A binder at this site had to satisfy charged and oily surfaces at once. The target, a bacterial DNA ligase D 3'-phosphoesterase domain-containing protein, presented arginine, lysine and glutamate side chains among leucine, methionine and phenylalanine. Covering nonpolar groups is generally favorable, whereas taking a charge out of water is costly unless it finds a partner.

The target sequence was: MLKPATKNVRRFVVHEHRATHLHYDFRLEMGGVLRSWAVPRGPSMNPADKRLAMMVADHPVDYIDFEGIIPEGRYGAGPVVVWDEGTYETIESTSPEVQLEEGKFAFILKGRKLKGAFTLARFARGETGQEWLLMKKRDQFTDPAWTLRSELTPTRLRALTVKIPPRETS

The starting binder was a nanobody (VHH): QVQLVESGGGLVQAEGSLRLSCLVSGDDKDALLLGWYRQAPGKQREFVARIDFFDDPEYADSVRGRFTISKDNSKKTLYLQMGSLQPEDTAVYYCRLISDDLYWGQGTQVTVSS

Modelled complex:
Amino acid sequence: MLKPATKNVRRFVVHEHRATHLHYDFRLEMGGVLRSWAVPRGPSMNPADKRLAMMVADHPVDYIDFEGIIPEGRYGAGPVVVWDEGTYETIESTSPEVQLEEGKFAFILKGRKLKGAFTLARFARGETGQEWLLMKKRDQFTDPAWTLRSELTPTRLRALTVKIPPRETS
Amino acid sequence: QVQLVESGGGLVQAEGSLRLSCLVSGDDKDALLLGWYRQAPGKQREFVARIDFFDDPEYADSVRGRFTISKDNSKKTLYLQMGSLQPEDTAVYYCRLISDDLYWGQGTQVTVSS
């Protein structure tokens, strides 16, 4: 009989979302929700890239594998696909929740695209407190030639159906 | 390197209008949070308006209904249309950009006479 692993292994997802503007939603499973940032330029494996990440409303955990076309008339109408997925773990001994509260979270991603050490850091003098940077830390997975490649291909788009997503949480 | 250049300030009578512009240079992408702040003599710098990546504007209560923020991505320019100006709107107006770092313009003076 197999037991699930639980400890400090938590899931992450990146959704590619073509709403009014194409963007990437970086989401971390934490405290029973998906802590979420909109990353307009998408994540990067190049440490030279500092990617604006706007903290948005928490999402229910059920959203983690959502793919579909959000209907017209709803917030965020348009197609959504999973662009990357996997697990993350904290580098520091302090909990992820405390690190986020303090405005700097260092973690390791184990995804299909995003691998190795990253940092989320809040701007000290931002406008709303929701302005963060998502940054790759230099390690063996560094890719200075990184280019972001869409997962929302014509083939995947044709396979999507109209779906109402799980309700957002706060 | 991002640079911000404000223009369009000047002297205007109360109830008049002005349009401020902020030219954004040195950024190849439109993934920007842009805004306007102002600082009157002897006062702290205060938020006026911003527009985010999703084109959602937000205004300080003191200017809501009188000012309109907008941007033109093809010209890389942020605008602030100011109407129904009052002497209390007299200030240096600063353009602000948040992207990979925090950037400020040098400011443009707006003076509203009674």
């Amino acid at each position: 009989m197999l037991k699930p692993a639980t400890k400090n292994v938590r899931r992450f997802v990146v959704h590619e979302h073509r709403a009014t503007h194409l963007h990437y939603d970086f989401r971390l499973e934490m405290g029973g929700v998906l802590r979420s940032w909109a990353v307009p330029r998408g994540p990067s494996m190049n440490p030279a890239d500092k990617r604006l990440a706007m903290m948005v409303a928490d999402h229910p955990v059920d959203y983690i594998d959502f793919e579909g076309i959000i209907p017209e008339g709803r917030y965020g109408a348009g197609p959504v696909v999973v662009w990357d997925e996997g697990t993350y773990e904290t580098i520091e001994s302090t909990s992820p929740e405390v690190q986020l509260e303090e405005g700097k979270f260092a973690f390791i991603l184990k995804g299909r695209k995003l691998k190795g050490a990253f940092t989320l850091a809040r701007f000290a003098r931002g406008e709303t407190g929701q302005e963060w940077l998502l940054m790759k830390k230099r390690d063996q997975f560094t890719d200075p030639a990184w280019t972001l490649r869409s997962e929302l291909t014509p083939t995947r788009l044709r396979a999507l159906t109209v779906k109402i997503p799980p309700r957002e949480t706060s | 390197q991002v640079q911000l250049v404000e223009s369009g300030g000047g002297l205007v009578q109360a109830e008049g209008s002005l349009r401020l512009s902020c030219l954004v240079s040195g950024d190849d992408k439109d993934a920007l949070l842009l805004g306007w702040y102002r600082q009157a003599p002897g006062k702290q710098r205060e938020f006026v308006a911003r527009i985010d990546f999703f084109d959602d504007p937000e205004y300080a209560d003191s200017v809501r209904g009188r000012f309109t923020i907008s941007k033109d991505n093809s010209k890389k320019t942020l605008y602030l249309q100011m109407g129904s100006l009052q002497p209390e709107d007299t200030a240096v107006y600063y353009c602000r950009l948040i992207s990979d770092d925090l950037y400020w313009g040098q400011g443009t003076q707006v003076t509203v006479s009674s």

All structures and binding effects described here were computed, and none was measured. Numbering runs sequentially along each chain rather than by an antibody scheme, and residues belong to the binder unless marked as the target's. A script made each candidate by mutating the incumbent, the best design up to that point.

The first candidate combined R50Q, R96E and L102I, and its predicted affinity was much lower. R50 in CDR2 had formed a salt bridge with target E127, while R96 in CDR3 had rested against that glutamate and hydrogen-bonded to the backbone of target R125. No reliable pose emerged, but removing both positive charges and adding a negative one near a carboxylate was a plausible cause.

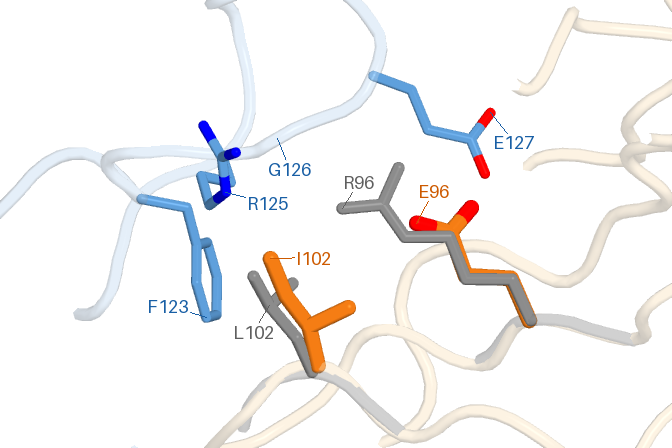
R96E and L102I are overlaid on the incumbent's pose near target F123, R125 and E127, with old side chains gray, new ones orange and target residues blue. Dashes in these pictures mark polar contacts in a single prediction; the text goes by what most predictions agree on, which may be fewer bonds.

With L33I, F54I and L102Q, the nanobody was predicted to bind much more weakly. L33 had lain against target E131, F54 against target H23 and A38, and L102 against target F123 and R125. Altered branching and added polarity may have spoiled this packing, although the new contacts could not be established.

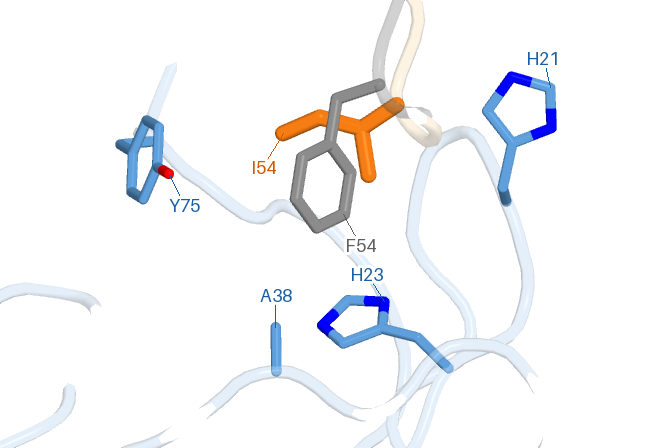
F54I is shown with target H21, H23, A38 and Y75.

A31Q, F54Y and D55Y together had a negative predicted effect. The small A31 in CDR1 had fitted against target P40 and R41, and D55 in CDR2 had hydrogen-bonded to target H21. Every replacement was larger, so crowding was possible, but the pose was too uncertain to tell.

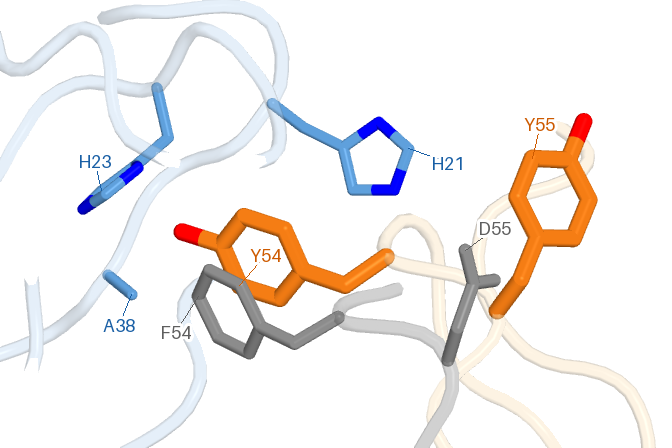
F54Y and D55Y appear beside target H21, H23 and A38.

The combination of L32W, F53T and S99V was expected to hurt badly. Of the original residues, only F53 had been well engaged, touching target H21, H23 and P40 and making a backbone hydrogen bond with target H21. The candidate could not be placed reliably, leaving both the lost ring and the bulky tryptophan under suspicion.

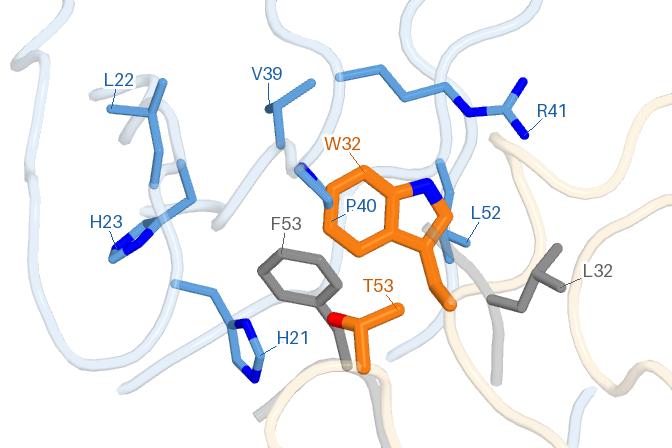
F53T and L32W are superimposed on the incumbent's pose near target H21, H23, P40, R41 and L52.

Predicted affinity was also far lower for D27S, F54P and S99A. D27 and S99 had only grazed the target, whereas F54 had sat against target H23 and A38. Proline removed that aromatic surface and may have distorted CDR2, though no dependable structure was available to check this.

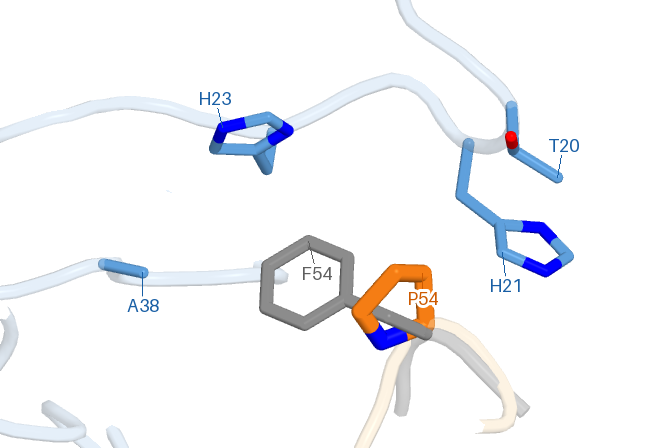
F54P is laid onto the incumbent's pose beside target T20, H21, H23 and A38.

The next candidate carried L33Y, S99Y and D101L and was predicted to bind far more weakly. L33 had contacted target E131, while S99 had brushed target L52, F123 and L133. The tyrosines may have been too large, since a light contact need not mean spare room, but their placement remained unresolved.

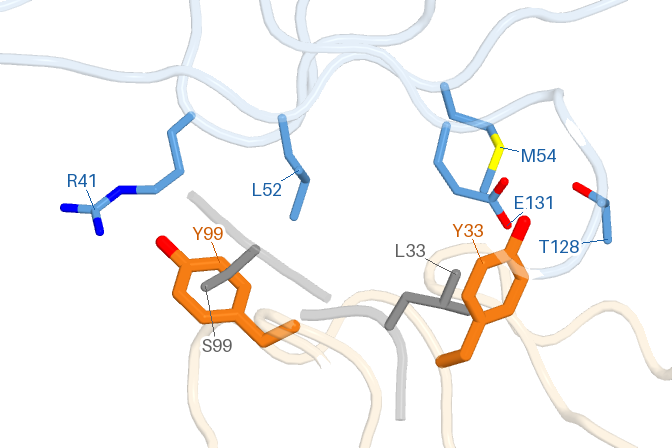
L33Y and S99Y are drawn with target R41, L52, M54, T128 and E131.

Mutating CDR3 with R96I, I98V and L102W had a strongly negative predicted effect. The original side chains had together covered target F123, R125, E127 and E131. No convincing pose replaced that arrangement. Chemically, isoleucine could neither reproduce arginine's side-chain hydrogen bonding nor complement target E127, which may have contributed.

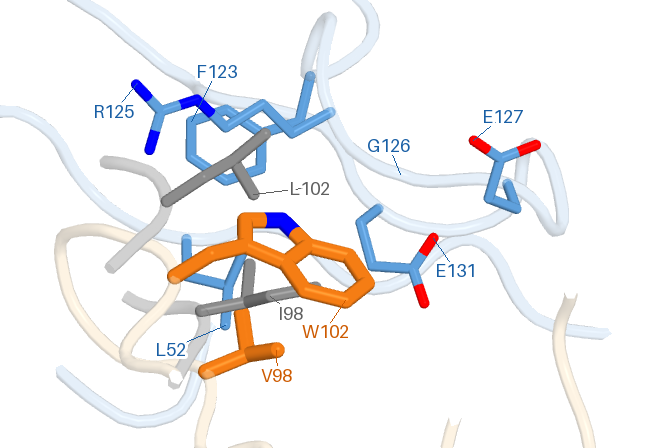
L102W and I98V are shown among target L52, F123, R125, E127 and E131.

With D27Q, R96K and S99D, the nanobody was predicted to bind much more tightly, and this candidate became the incumbent. K96 gave up arginine's hydrogen bond to the backbone of target R125 and formed a salt bridge with target E127. D99 paired with target R41, where serine had offered only glancing contacts with nonpolar residues. Q27 made no steady contact, ending a faint one with target R41.

CDR1 adjusted too: D30 gained a backbone hydrogen bond with target R41, L32 settled against target P40 and R41, and A31 left target P40. Matching charges on separate target loops probably helped, but no single mutation could be credited. All three were carried forward.

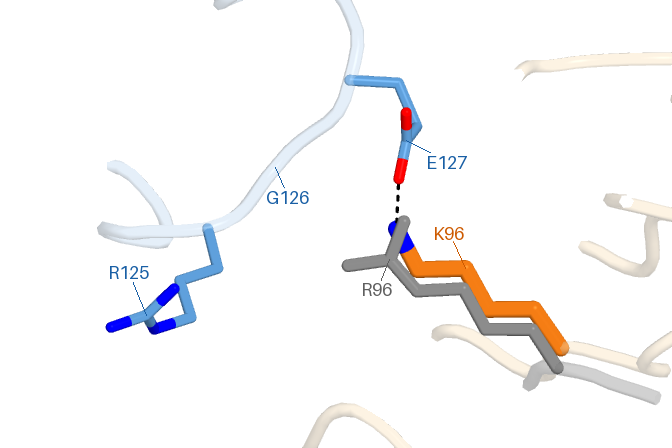
R96K appears with target R125, G126 and E127.

On this new background, F53V, D55H and D101L gave much lower predicted affinity. F53 and D55 had both hydrogen-bonded with target H21, the former through a backbone interaction, and F53 had also leaned on target P40. D101 had only skimmed target F123. Disruption of CDR2 was a reasonable guess, as the candidate had no trustworthy pose.

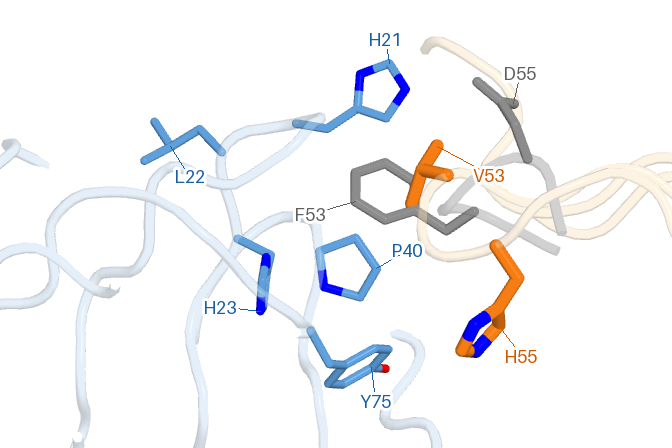
F53V and D55H are drawn near target H21, H23, P40 and Y75.

D30E, I98A and D99E were expected to hurt considerably. Both glutamates preserved their predecessors' interactions with target R41, but A98 only grazed target F123, against which isoleucine had packed. L33 also lost target L52, while R50 gained a hydrogen bond to target T128. Poorer nonpolar packing, perhaps with the cost of ordering longer acidic side chains, could explain why keeping the salt bridge was not enough.

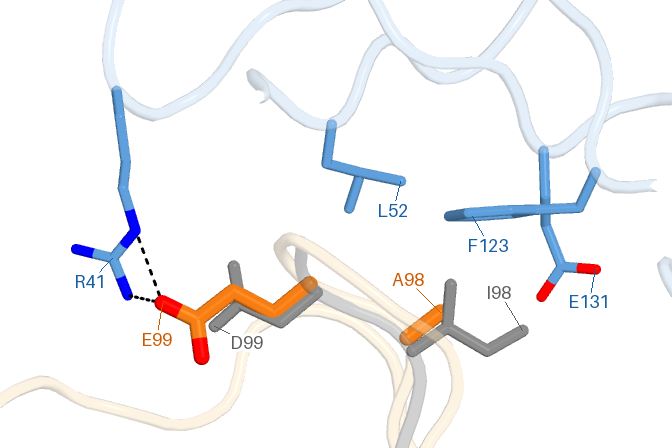
D99E and I98A are shown with target R41, L52, F123 and E131.

K29R, D101E and L102I left predicted affinity essentially unchanged, so the incumbent stayed. R29 added a hydrogen bond to the backbone of target P40 but, like lysine, held a positive charge near target R41. Meanwhile D30 lost its backbone hydrogen bond, possibly offsetting the gain. E101 and I102 kept the earlier contacts, suggesting that L102I had not been the main problem in the first candidate.

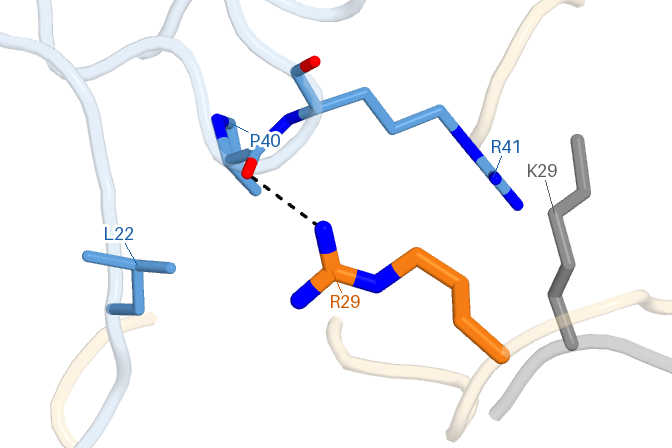
K29R appears beside target L22, P40 and R41.

For L32Y, I98L and D100E, the predicted effect was strongly negative. L32 had nestled against target P40, R41 and L52, whereas tyrosine found no lasting contact. The D30 hydrogen bond disappeared, as did the contact of L102 with target F123. These losses apparently outweighed the broader packing of L98 and a new salt bridge from E100 to target R51.

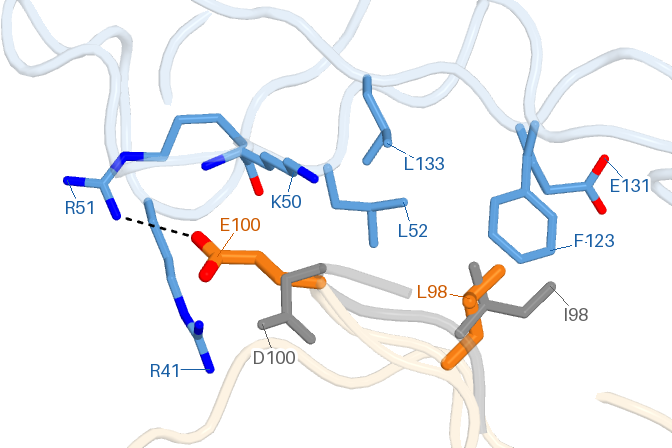
I98L and D100E are drawn among target K50, R51, L52, F123 and E131.

A candidate bearing L32F, F53P and D100L was predicted to bind much more weakly. Its pose shifted: P53 lay on target L52 and M54 instead of target H21 and P40, and L100 met target F123 and L133 instead of target K50. D30 traded its backbone hydrogen bond for a salt bridge with target R41. F32 disengaged as tyrosine had, suggesting that aromatic rings fitted poorly there.

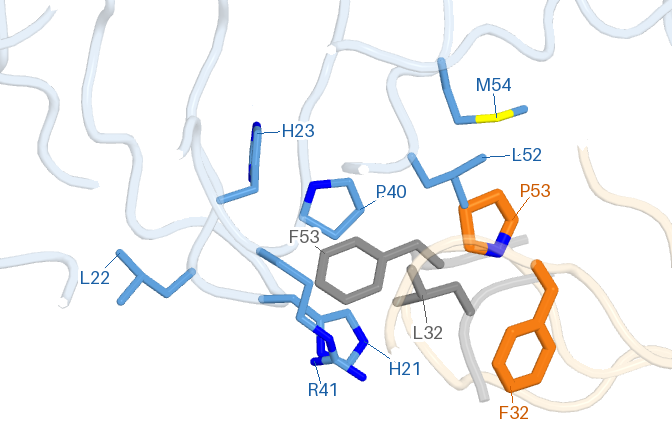
F53P and L32F are shown with target H21, P40, R41, L52 and M54.

Predicted affinity was lower with L32I, D55S and D100N. I32 retained leucine's contacts, consistent with room for an aliphatic side chain. However, S55 lost the hydrogen bond to target H21, N100 only brushed target K50, and L33 came away from target L52. Removing the aspartates may have mattered most, though an indirect effect of I32 remained possible.

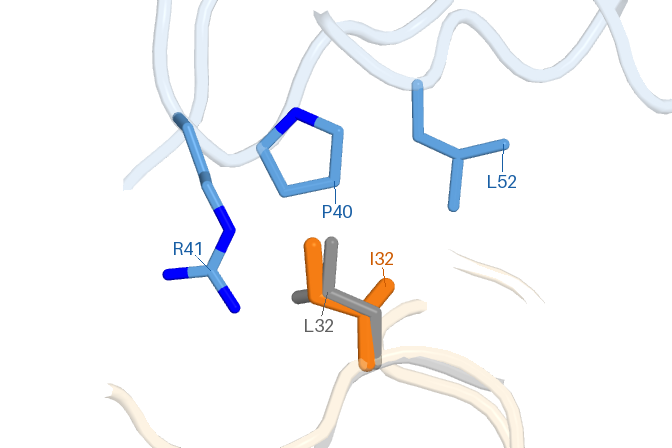
L32I appears with target P40, R41 and L52.

K96L, D99Y and L102A were expected to hurt severely. They removed the charges that had paired with target E127 and R41, and shortened the side chain lying on target F123 and R125. No credible pose was found, as might follow from stripping away so much of the CDR3 interface.

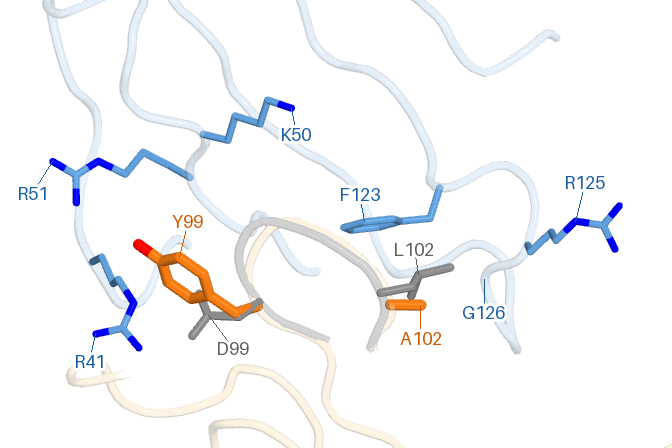
D99Y and L102A are overlaid on the incumbent's pose near target R41, K50, F123 and R125.

Introducing L32Q, D99Q and D101L made predicted affinity far lower. L32 and D99 had both engaged target R41, one by packing and the other by charge. The new arrangement was uncertain, but glutamine, being polar and neutral, was probably a poor substitute in either role.

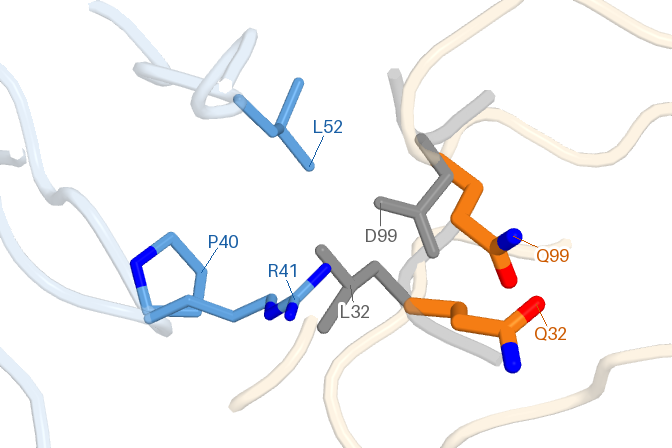
L32Q and D99Q are drawn beside target P40, R41 and L52.

The predicted effect of K96H, D99M and D101V was likewise strongly negative. Histidine is shorter than lysine and usually uncharged, and methionine has no charge, so the salt bridges to target E127 and R41 were unlikely to survive. This reading rested on chemistry, because the complex could not be modelled with confidence.

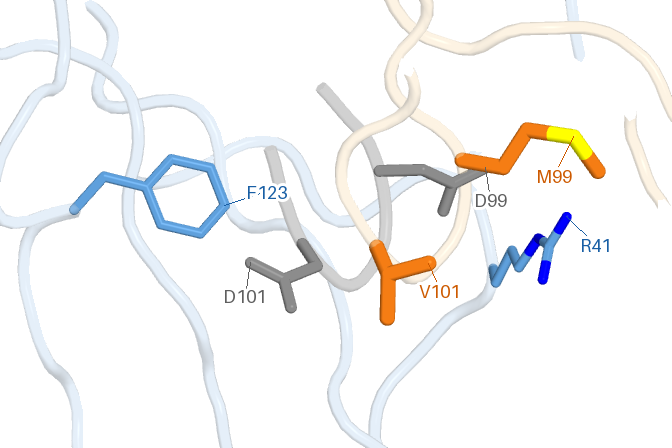
D99M and D101V are shown near target R41 and F123.

With F54L, E58I and L102E, the nanobody was predicted to bind more tightly, and the candidate replaced the incumbent. E102 exchanged leucine's packing on target F123 and R125 for a salt bridge with that arginine. L54 rested on target H21, where phenylalanine had contacted target H23. I58 lightly touched target T128, whereas glutamate had made no steady contact.

Elsewhere, framework F47 met target E127, R50 gained a salt bridge with target E131, and F53 moved its packing from target H21 to target M54. The new charge pairs, and the removal of an acid near the target's glutamates, were plausible contributors that could not be separated.

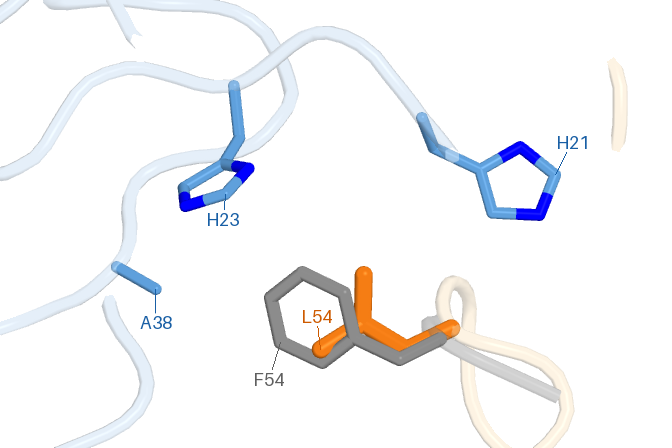
F54L appears with target H21, H23 and A38.

This candidate was the best overall, carrying D27Q, F54L, E58I, R96K, S99D and L102E. Its predicted affinity was much higher than that of the starting nanobody, and its interface was modelled with moderate confidence.

Its sequence was: QVQLVESGGGLVQAEGSLRLSCLVSGQDKDALLLGWYRQAPGKQREFVARIDFLDDPIYADSVRGRFTISKDNSKKTLYLQMGSLQPEDTAVYYCKLIDDDEYWGQGTQVTVSS

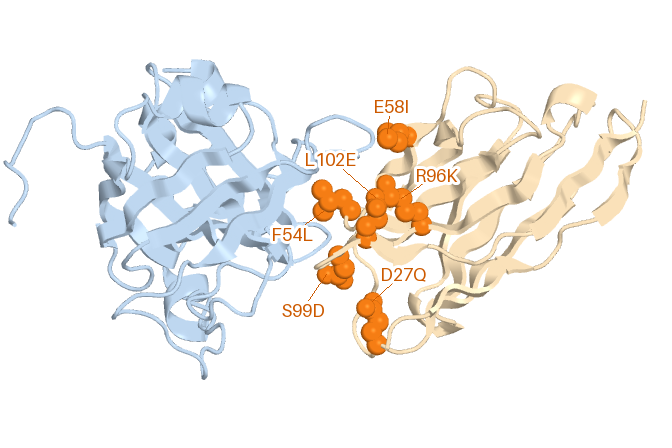
The whole final complex is shown with the target pale blue, the binder pale orange and the side chains that differ from the start as orange spheres.

Taken together, the predictions favored a binder that answered the target's charged loops with opposite charges: K96 and R50 for target E127, R50 also for target E131, D99 for target R41, and E102 for target R125. They also favored aliphatic packing, with L32 on target P40, R41 and L52, L33 on target L52 and M54, and I98 on target F123. F53 supplied an aromatic ring against target P40 and M54, while leucine sufficed at position 54. Hydrogen bonds supported these contacts, linking D55 with target H21, framework Y37 with target E127, and D30 through a backbone interaction with target R41.

The predictions disfavored candidates that removed the positive charge at 96 or the aspartate at 99, put aromatic or polar residues at 32, shrank I98, or replaced F53 or D55. Because mutations always came in groups, each of these preferences remained an inference. The most promising pattern was to add complementary charges while preserving the packing at positions 32 and 98.